Fitting an antibody to a UPF0033 domain

How do you grip a surface where greasy side chains, exposed backbone and charges of both signs lie side by side? A binder has to cover the hydrophobic parts while giving each polar group it buries a partner to replace water. That is the problem posed by our target, a UPF0033 domain-containing protein from a Poribacteria bacterium.

Here is the target sequence: MSDDAQDGPTTVIDARGLQCPMPLVRASQAAKELSEGEWLKVLATDRGSVPDFRAWIDGRAEYELLSQDEETGDDGRTVYIHHVKRV

And here is the starting antibody Fv: VH: QVQLVQSGGGLVQPGGSLRVSCAASGFTFTDHFMDWVRQAPGKGFEWVGRSGSKAYGYTTEYAASVRGRFTISRHTSEDLLYLELNTVKTEDTAVYFCARASFFKTSDDGRILTIDIWGQGTMVTVSS VL: DIQMTQSPSSVSASVGDRVIITCRASQGVDSVLAWYQQKPGRAPRLLIYDASSLHSGVPSRFSGRGSGTEFTLTINSLQPEDFATYYCQQSFYSPITFGGGTKVEIK

Modelled complex:
């Protein structure tokens, strides 16, 4: 019934304010619940999350890092946005 | 033997500058996060800042209370960590500890970053 | 910033006693909490990480429990070398923050 392809993320993980490596820890736990074709959007403010997600995806054929983007948050901090898909 | 040996410190006037040094031995310095933590006389600890490992590009992060005034840097070929204190205030008076942080494996196949080795501390006194 | 509140601020105890120290976080920090021991004029020593994992070389009379906002450090059968100040520290949120300490002293 609910296996439609979707344009938006299956889950959004708000990890802003979390210390390295917690954004990745939260994301990896959520990723275990993804079905093929589903994906996560992860928000972080720790710039260490950028290499963390790259390293995590490297060597894992079941996931793909769709993009890593940056935005300026309301409080002036950079928000790093990681998109990870279960393939 | 894993060690962090600190040097520098002393008396400095408000508005002045001082550098505290930390020499690492017994481990691969570039593989670890390194922190600075301070303890004011008779008080608890306040985190000052952090330098990421080589894999993290040695990026730095600072507590709001010191951001813009303090600088963390490394001399990686000599396994040295520095804290430069600039525009110091009397509330910066503290023992400054350098510290190594390591990743520890958790039971849920994750990891956490924990300070596991501390230097002996260096006293910095800011006084007229 | 996450406030870490320890209780009691001090405890008087005798060798052989069981000592329990509590630490409360102002928000949930999962299990990402460490305990440190500090003696006067000395560097802190890591005792417990991840709330309950005993660090290498730490005597088994030390144990930790808790998750979320409530944590305890237990010293089972206090020894002379255990008279010190103990600190909890969370590293789930940035900045990492410490409790105010609990001084364990001779009764």
């Amino acid at each position: 019934m609910s296996d439609d392809a979707q344009d938006g993320p299956t889950t959004v993980i708000d990890a802003r304010g979390l210390q390295c490596p917690m954004p990745l820890v939260r994301a990896s736990q959520a990723a275990k619940e993804l079905s093929e074709g589903e994906w996560l959007k992860v928000l972080a403010t720790d710039r260490g999350s950028v290499p963390d997600f790259r390293a995590w995806i490297d060597g894992r054929a079941e996931y793909e890092l769709l993009s890593q983007d940056e935005e300026t948050g309301d409080d002036g901090r950079t928000v790093y946005i990681h998109h990870v898909k279960r393939v | 033997q894993v060690q962090l040996v600190q040097s520098g410190g002393g008396l400095v006037q408000p508005g002045g500058s001082l550098r505290v040094s930390c020499a690492a031995s017994g481990f691969t310095f570039t593989d670890h996060f390194m922190d600075w933590v301070r303890q004011a006389p008779g008080k608890g600890f306040e985190w000052v800042g952090r330098s990421g490992s080589k894999a993290y590009g040695y990026t730095t992060e600072y507590a709001a209370s010191v951001r813009g005034r303090f600088t963390i840097s490394r001399h990686t070929s000599e396994d040295l960590l520095y804290l430069e204190l600039n525009t110091v205030k009397t509330e910066d008076t503290a023992v400054y500890f350098c510290a190594r942080a390591s990743f520890f494996k958790t039971s849920d196949d994750g990891r956490i970053l924990t300070i596991d080795i501390w230097g002996q501390g260096t006293m910095v006194t800011v006084s007229s | 910033d996450i406030q870490m509140t320890q209780s009691p601020s001090s405890v008087s105890a005798s060798v052989g006693d069981r000592v329990i120290i509590t630490c409360r976080a102002s928000q949930g920090v999962d299990s990402v909490l460490a305990w440190y021991q500090q003696k006067p004029g000395r560097a802190p020593r890591l005792l417990i990480y991840d709330a309950s994992s005993l660090h290498s070389g730490v005597p088994s009379r030390f144990s930790g429990r808790g998750s979320g906002t409530e944590f305890t450090l237990t010293i089972n059968s206090l020894q002379p070398e255990d008279f010190a100040t103990y600190y909890c520290q969370q590293s789930f949120y940035s900045p990492i923050t410490f409790g105010g300490g609990t001084k364990v002293e001779i009764k």

Every structure and outcome you will meet is a computational prediction about the interface, and none has been measured. Numbering runs sequentially along each chain, without an antibody scheme. Residues marked heavy or light belong to the antibody, and the rest to the target.

At the start, the light chain's third loop lies along the target loop from Gly17 to Gln19, making backbone hydrogen bonds. The heavy chain covers Cys20 and Pro21 and reaches across to the helix carrying Gly48, Pro51 and Asp52. Each round modifies the running best and is compared with it.

We begin with heavy F33H and light I96W. This variant is predicted to bind far worse. Heavy Phe33 rests on Cys20 and light Ile96 on Gln19, but the variant has no reliable modelled pose. A more polar ring or a bulky indole might disturb this patch; the pair cannot tell us which.

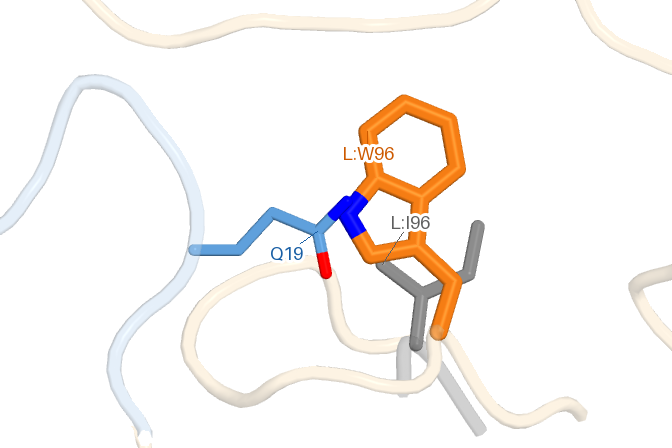
Light I96W beside target Gln19, with the old side chain gray, the new one orange and target residues blue. In every panel, a dashed line is a polar contact in that particular model; the text goes by what most predictions agree on, which may be fewer bonds.

Round two combines heavy L113F and light S94A, and predicted affinity falls steeply. Heavy Leu113 only grazes Cys20 and Pro21, while light Ser94 touches Gln19 and bonds to Gly17 through its backbone. Alanine could still make that bond, so added bulk or the missing hydroxyl may matter, but there is no trustworthy pose to consult.

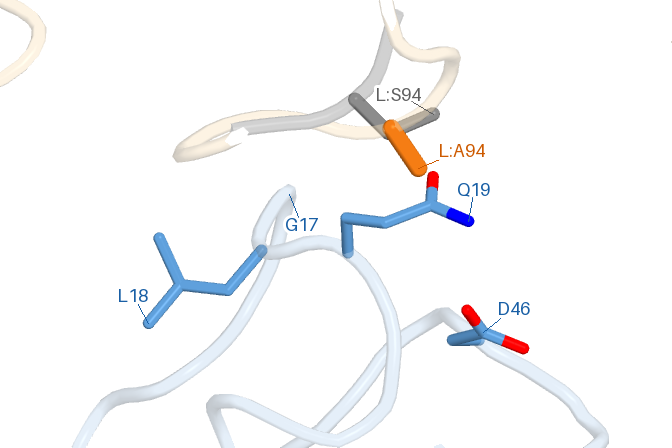
Light S94A with target Gly17, Leu18, Gln19 and Asp46.

In round three, light F92L improves predicted binding. Leucine, like phenylalanine, lies against Leu18 and Met22 and keeps the backbone bond to Gln19. Elsewhere, heavy Arg111 settles onto Pro21 and light Asp30 gains a salt bridge to Arg26, so perhaps the smaller side chain lets its neighbours adjust. This becomes the running best.

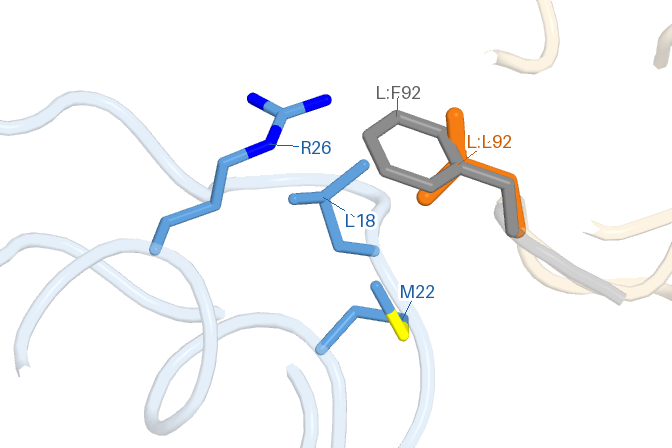
Light F92L with target Leu18, Met22 and Arg26.

Round four brings heavy A55L and light D30Q, and the modelled binder holds the target far less firmly. Glutamine lacks the charge that paired with Arg26, and leucine adds bulk where alanine brushed Pro51. Either could hurt, and the variant's placement is too uncertain to say more.

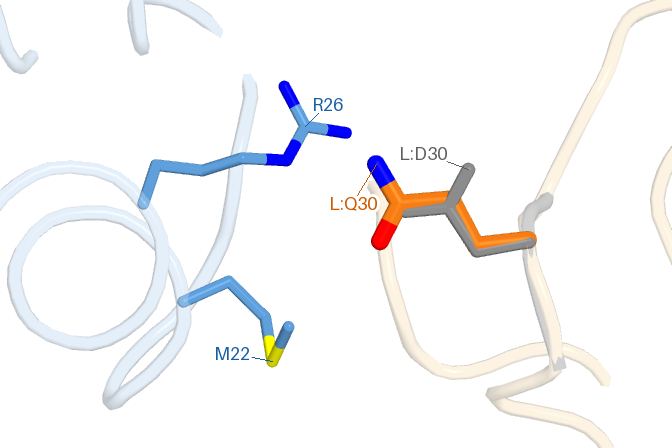
Light D30Q near target Met22 and Arg26, with the variant laid onto the earlier pose.

In round five, heavy R111F with light D30E is a predicted loss for binding. Glutamate preserves the bridge to Arg26. Phenylalanine, however, gives up arginine's bridge to Asp52 and its contact with Pro21, merely skimming Met22, Val25 and Gln29. The pose shifts, and despite new contacts elsewhere, heavy Tyr56 leaves Cys20, Gly48 and Pro51. The arginine may have been steadying this arrangement.

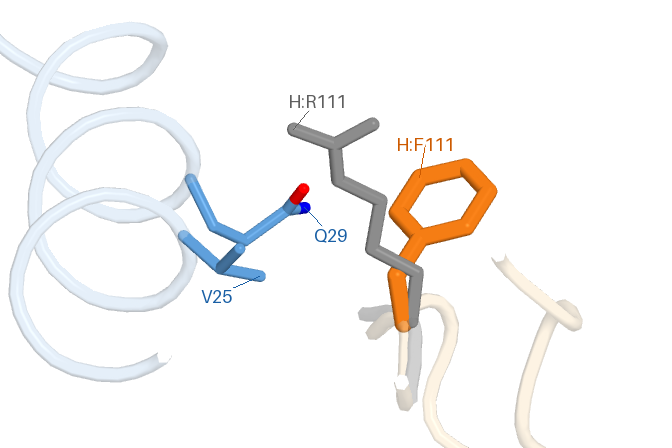
Heavy R111F near target Val25 and Gln29, with the old binder laid onto the new pose.

Round six takes heavy Y56T, heavy L113V and light S94N. The variant is expected to bind far worse, and no dependable pose emerges. Heavy Tyr56 spans Cys20, Gly48, Pro51 and Asp52, a reach threonine lacks. That makes it a suspect, though the changes near Pro21 and Gly17 could also contribute.

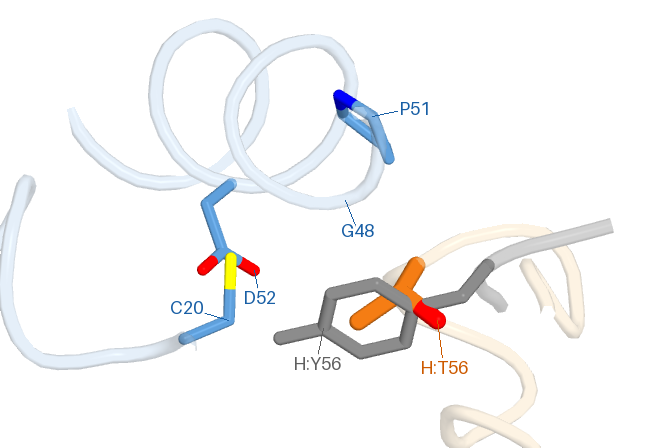
Heavy Y56T with target Cys20, Gly48, Pro51 and Asp52.

With heavy D109G and light L92I in round seven, computed affinity falls. Isoleucine keeps leucine's contacts with Leu18, Gln19 and Met22, while glycine loses aspartate's salt bridge to Arg60. The missing charge, or a floppier loop, is a plausible cause, but isoleucine's different branching is not cleared.

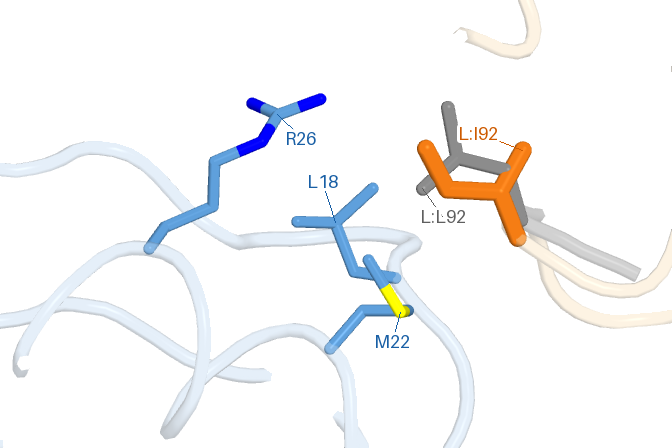
Light L92I with target Leu18, Met22 and Arg26.

Introduced together in round eight, heavy F103M and light S94N improve predicted binding. Methionine stays on Pro21 but drops the ring's contact with Cys20, and light Val32 leaves Met22. Asparagine keeps the backbone bond to Gly17 and now leans on Gln19, which may outweigh those losses. Evidently asparagine can be accommodated here, despite round six. Both substitutions join the running best.

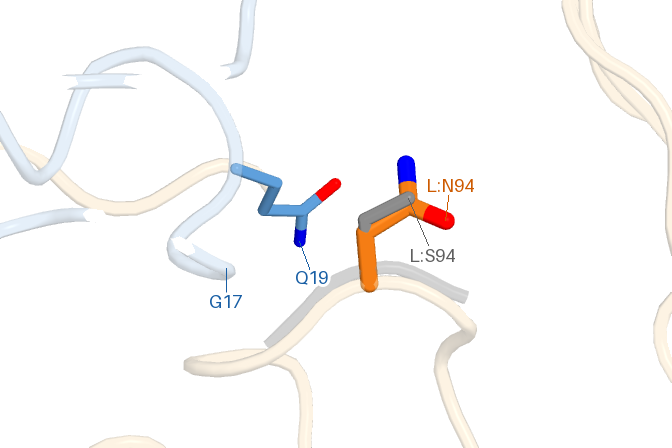
Light S94N with target Gly17 and Gln19.

Round nine combines heavy G52Y, light L92F and light I96S, and the binder is predicted to hold the target much more firmly. Where glycine made no steady contact, heavy Tyr52 hydrogen-bonds to Asp46 and covers Gly48. The restored phenylalanine keeps leucine's partners, and serine, like isoleucine, hardly reaches Gln19.

Now look at the neighbours. Light Asn94 gains hydrogen bonds to Gln19 and Asp46, light Tyr93 meets Gly17, and heavy Glu61 no longer sits unfavourably close to Asp46. This network seems to more than repay the loss of light Asp30's bridge and light Ser91's bond to Gln19. No single substitution can claim the credit, and we carry all three forward.

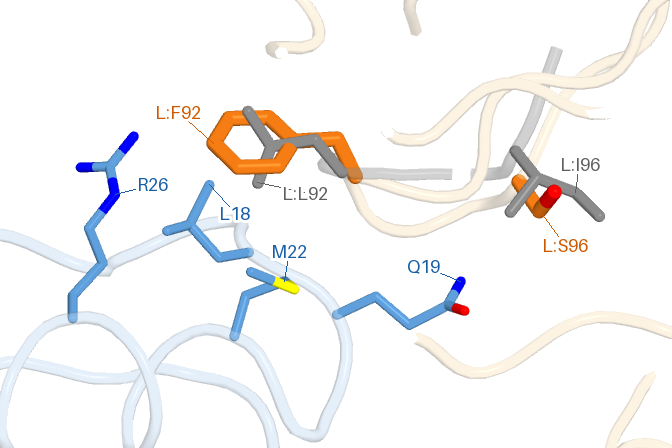
Light L92F and I96S with target Leu18, Gln19, Met22 and Arg26.

In round ten, heavy K105S is roughly neutral for predicted binding. Neither side chain has a steady contact with the target, which probably explains the indifference, although light Tyr93 slips off Gly17. We keep the lysine.

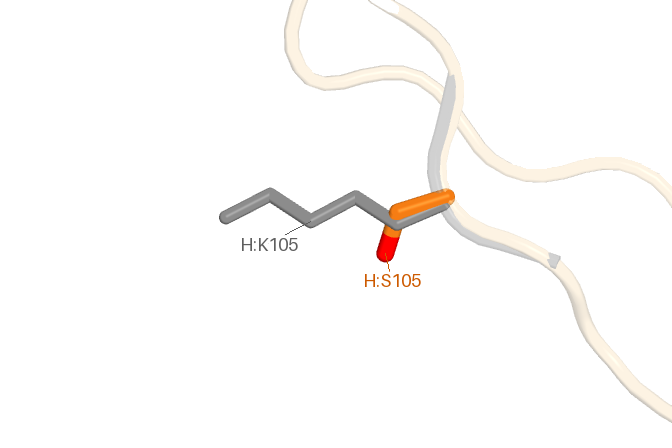
Heavy K105S, with no target residue close enough to be drawn.

Round eleven pairs heavy F33Y with light N94R, and the variant binds far worse in the model. Arginine forms a salt bridge with Asp46, but asparagine's hydrogen bond to Gln19 goes, as does that of heavy Arg50. Tyrosine abandons Cys20 and scarcely reaches Asp52, and heavy Tyr56 leaves Cys20 too. It appears that one new ion pair cannot make up for this disrupted fit.

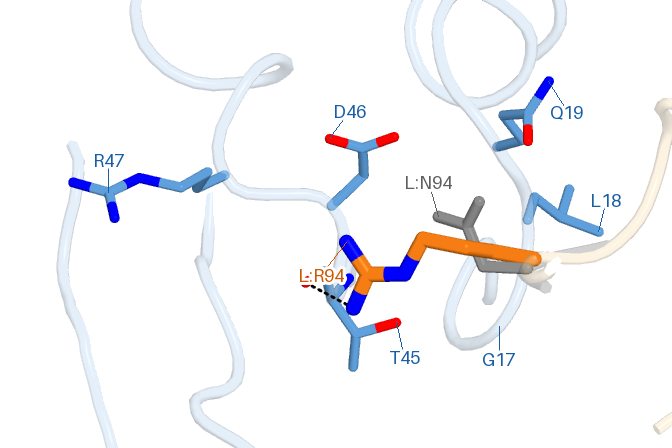
Light N94R with target Gly17, Leu18, Gln19, Thr45, Asp46 and Arg47.

With light F92W and N94Q in round twelve, predicted affinity drops sharply. The antibody adopts a different pose. Tryptophan lands on Arg47, Val50, Pro51 and Arg54, and glutamine on Ala55 and Asp58, so their backbone bonds to Gln19 and Gly17 are gone. One or both may be too large for the original site.

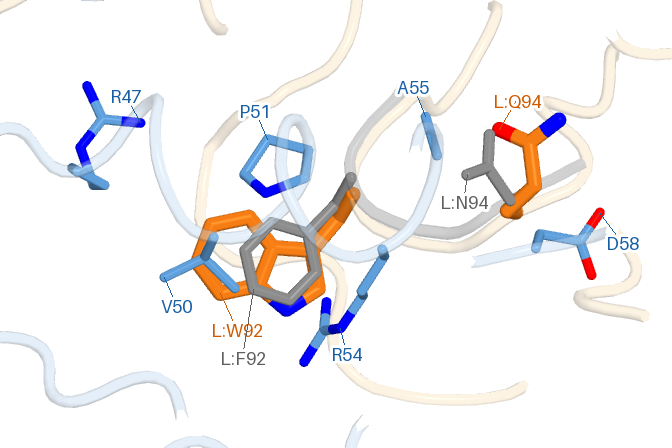
Light F92W and N94Q with target Arg47, Val50, Pro51, Arg54, Ala55 and Asp58, with the old binder laid onto the new pose.

In round thirteen, heavy Y56K and L113N greatly impair predicted binding. Lysine pairs with Asp52 and touches Pro51 but leaves Cys20 and Gly48, while asparagine only brushes Pro21. Heavy Phe33 and Met103 also lose Cys20 and Pro21, and heavy Asp109 loses a bridge to Lys32. Heavy Glu61 gains contacts with Arg47, but again sits near Asp46. Charge seems a poor replacement for nonpolar cover.

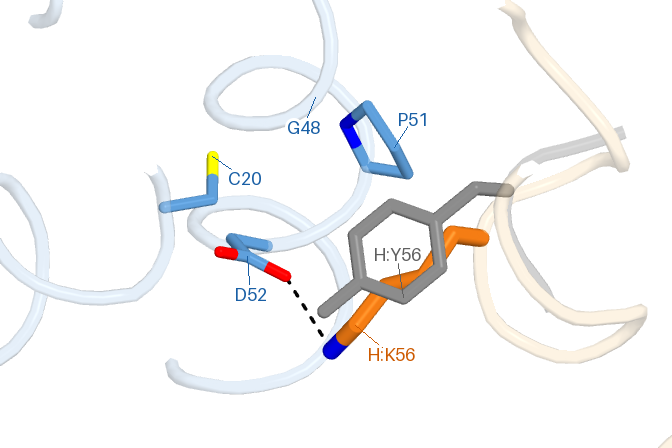
Heavy Y56K with target Cys20, Gly48, Pro51 and Asp52.

With heavy I112F in round fourteen, the modelled binder holds the target less firmly. Both side chains make only glancing contact with Pro21 and Met22, so the contacts do not explain the loss.

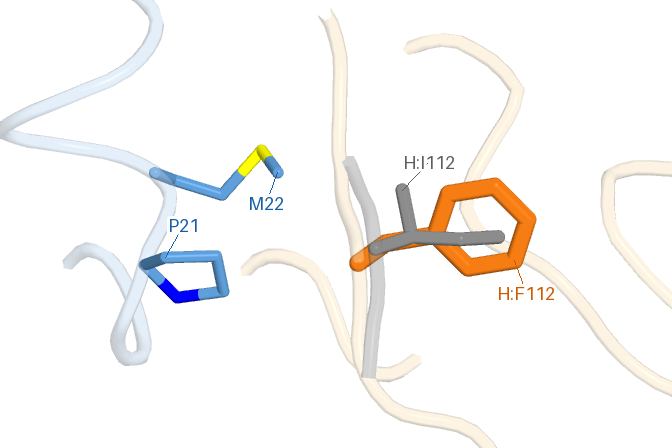
Heavy I112F with target Pro21 and Met22.

In round fifteen, heavy Y56T on its own is a large predicted loss. Threonine retains only Pro51, giving up Cys20, Gly48 and the hydrogen bond to Asp52. Heavy Tyr52 picks up packing against Asp46 and Arg47, apparently without compensating. Here we have direct support for our suspicion in round six.

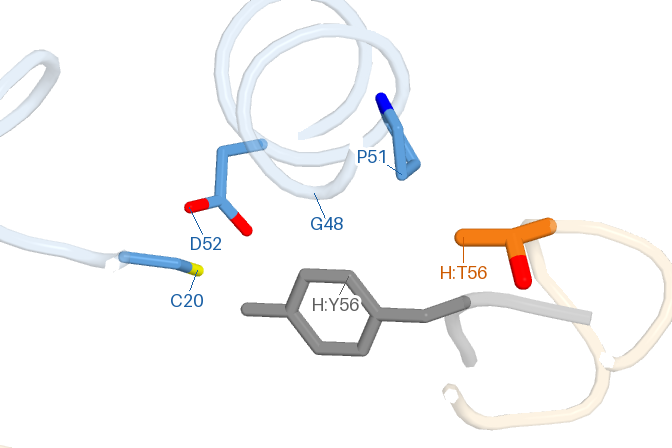
Heavy Y56T with target Cys20, Gly48, Pro51 and Asp52.

Round sixteen joins heavy Y52R and light F92L, and the variant is predicted to bind far worse. Arginine bridges to Asp46, but leaves Gly48 and brings positive charge close to Arg47. Light Asn94 loses its hydrogen bonds to Gln19 and Asp46. Leucine keeps phenylalanine's contacts, and light Asp30 regains Arg26. Since leucine helped in round three, arginine is the likelier cause, though leucine's effect may depend on its surroundings.

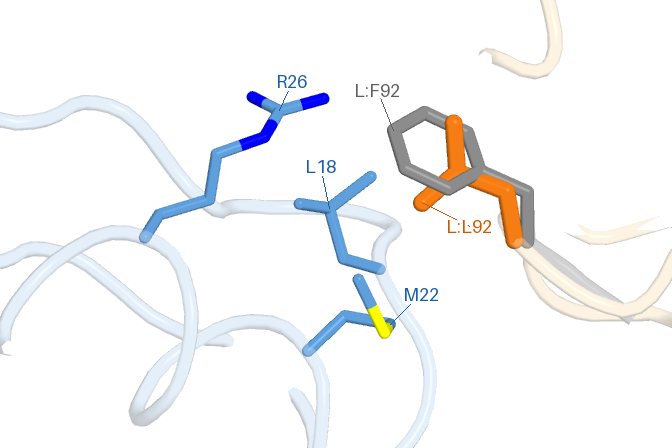
Light F92L with target Leu18, Met22 and Arg26.

The best design overall is therefore the one from round nine, predicted to bind far better than the start and with a confidently modelled interface. It carries heavy G52Y and F103M and light S94N and I96S, with light Phe92 back as it began.

Its sequence is: VH: QVQLVQSGGGLVQPGGSLRVSCAASGFTFTDHFMDWVRQAPGKGFEWVGRSYSKAYGYTTEYAASVRGRFTISRHTSEDLLYLELNTVKTEDTAVYFCARASMFKTSDDGRILTIDIWGQGTMVTVSS VL: DIQMTQSPSSVSASVGDRVIITCRASQGVDSVLAWYQQKPGRAPRLLIYDASSLHSGVPSRFSGRGSGTEFTLTINSLQPEDFATYYCQQSFYNPSTFGGGTKVEIK

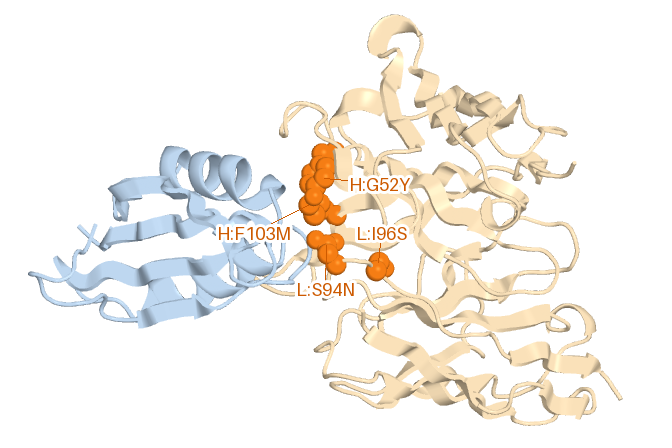
The whole final complex, with the target pale blue, the binder pale orange and side chains that differ from the start as orange spheres.

So what does this target want? The predictions favor tyrosine at heavy 56, spanning Cys20, Gly48 and Pro51 while bonding to Asp52; this is the clearest single requirement. They favor nonpolar cover for Cys20 and Pro21, from heavy Phe33 and Met103, and phenylalanine or, in some settings, leucine at light 92 against Leu18 and Met22. Light 92 and 94 should keep their backbone bonds to Gln19 and Gly17.

Around Asp46 and Gln19, they favor neutral hydrogen-bonding side chains, heavy Tyr52 and light Asn94, alongside a small serine at light 96, though these arrived in combinations. Heavy Glu61 and Asp109 supply negative partners for Arg47 and Lys32. Avoid shortening heavy 56 or enlarging heavy 112, and be wary of extra bulk in the light chain's third loop. Be equally wary of trading a close fit for a salt bridge: every variant that put arginine or lysine at heavy 52, heavy 56 or light 94 made its bridge, and was still predicted to bind far worse.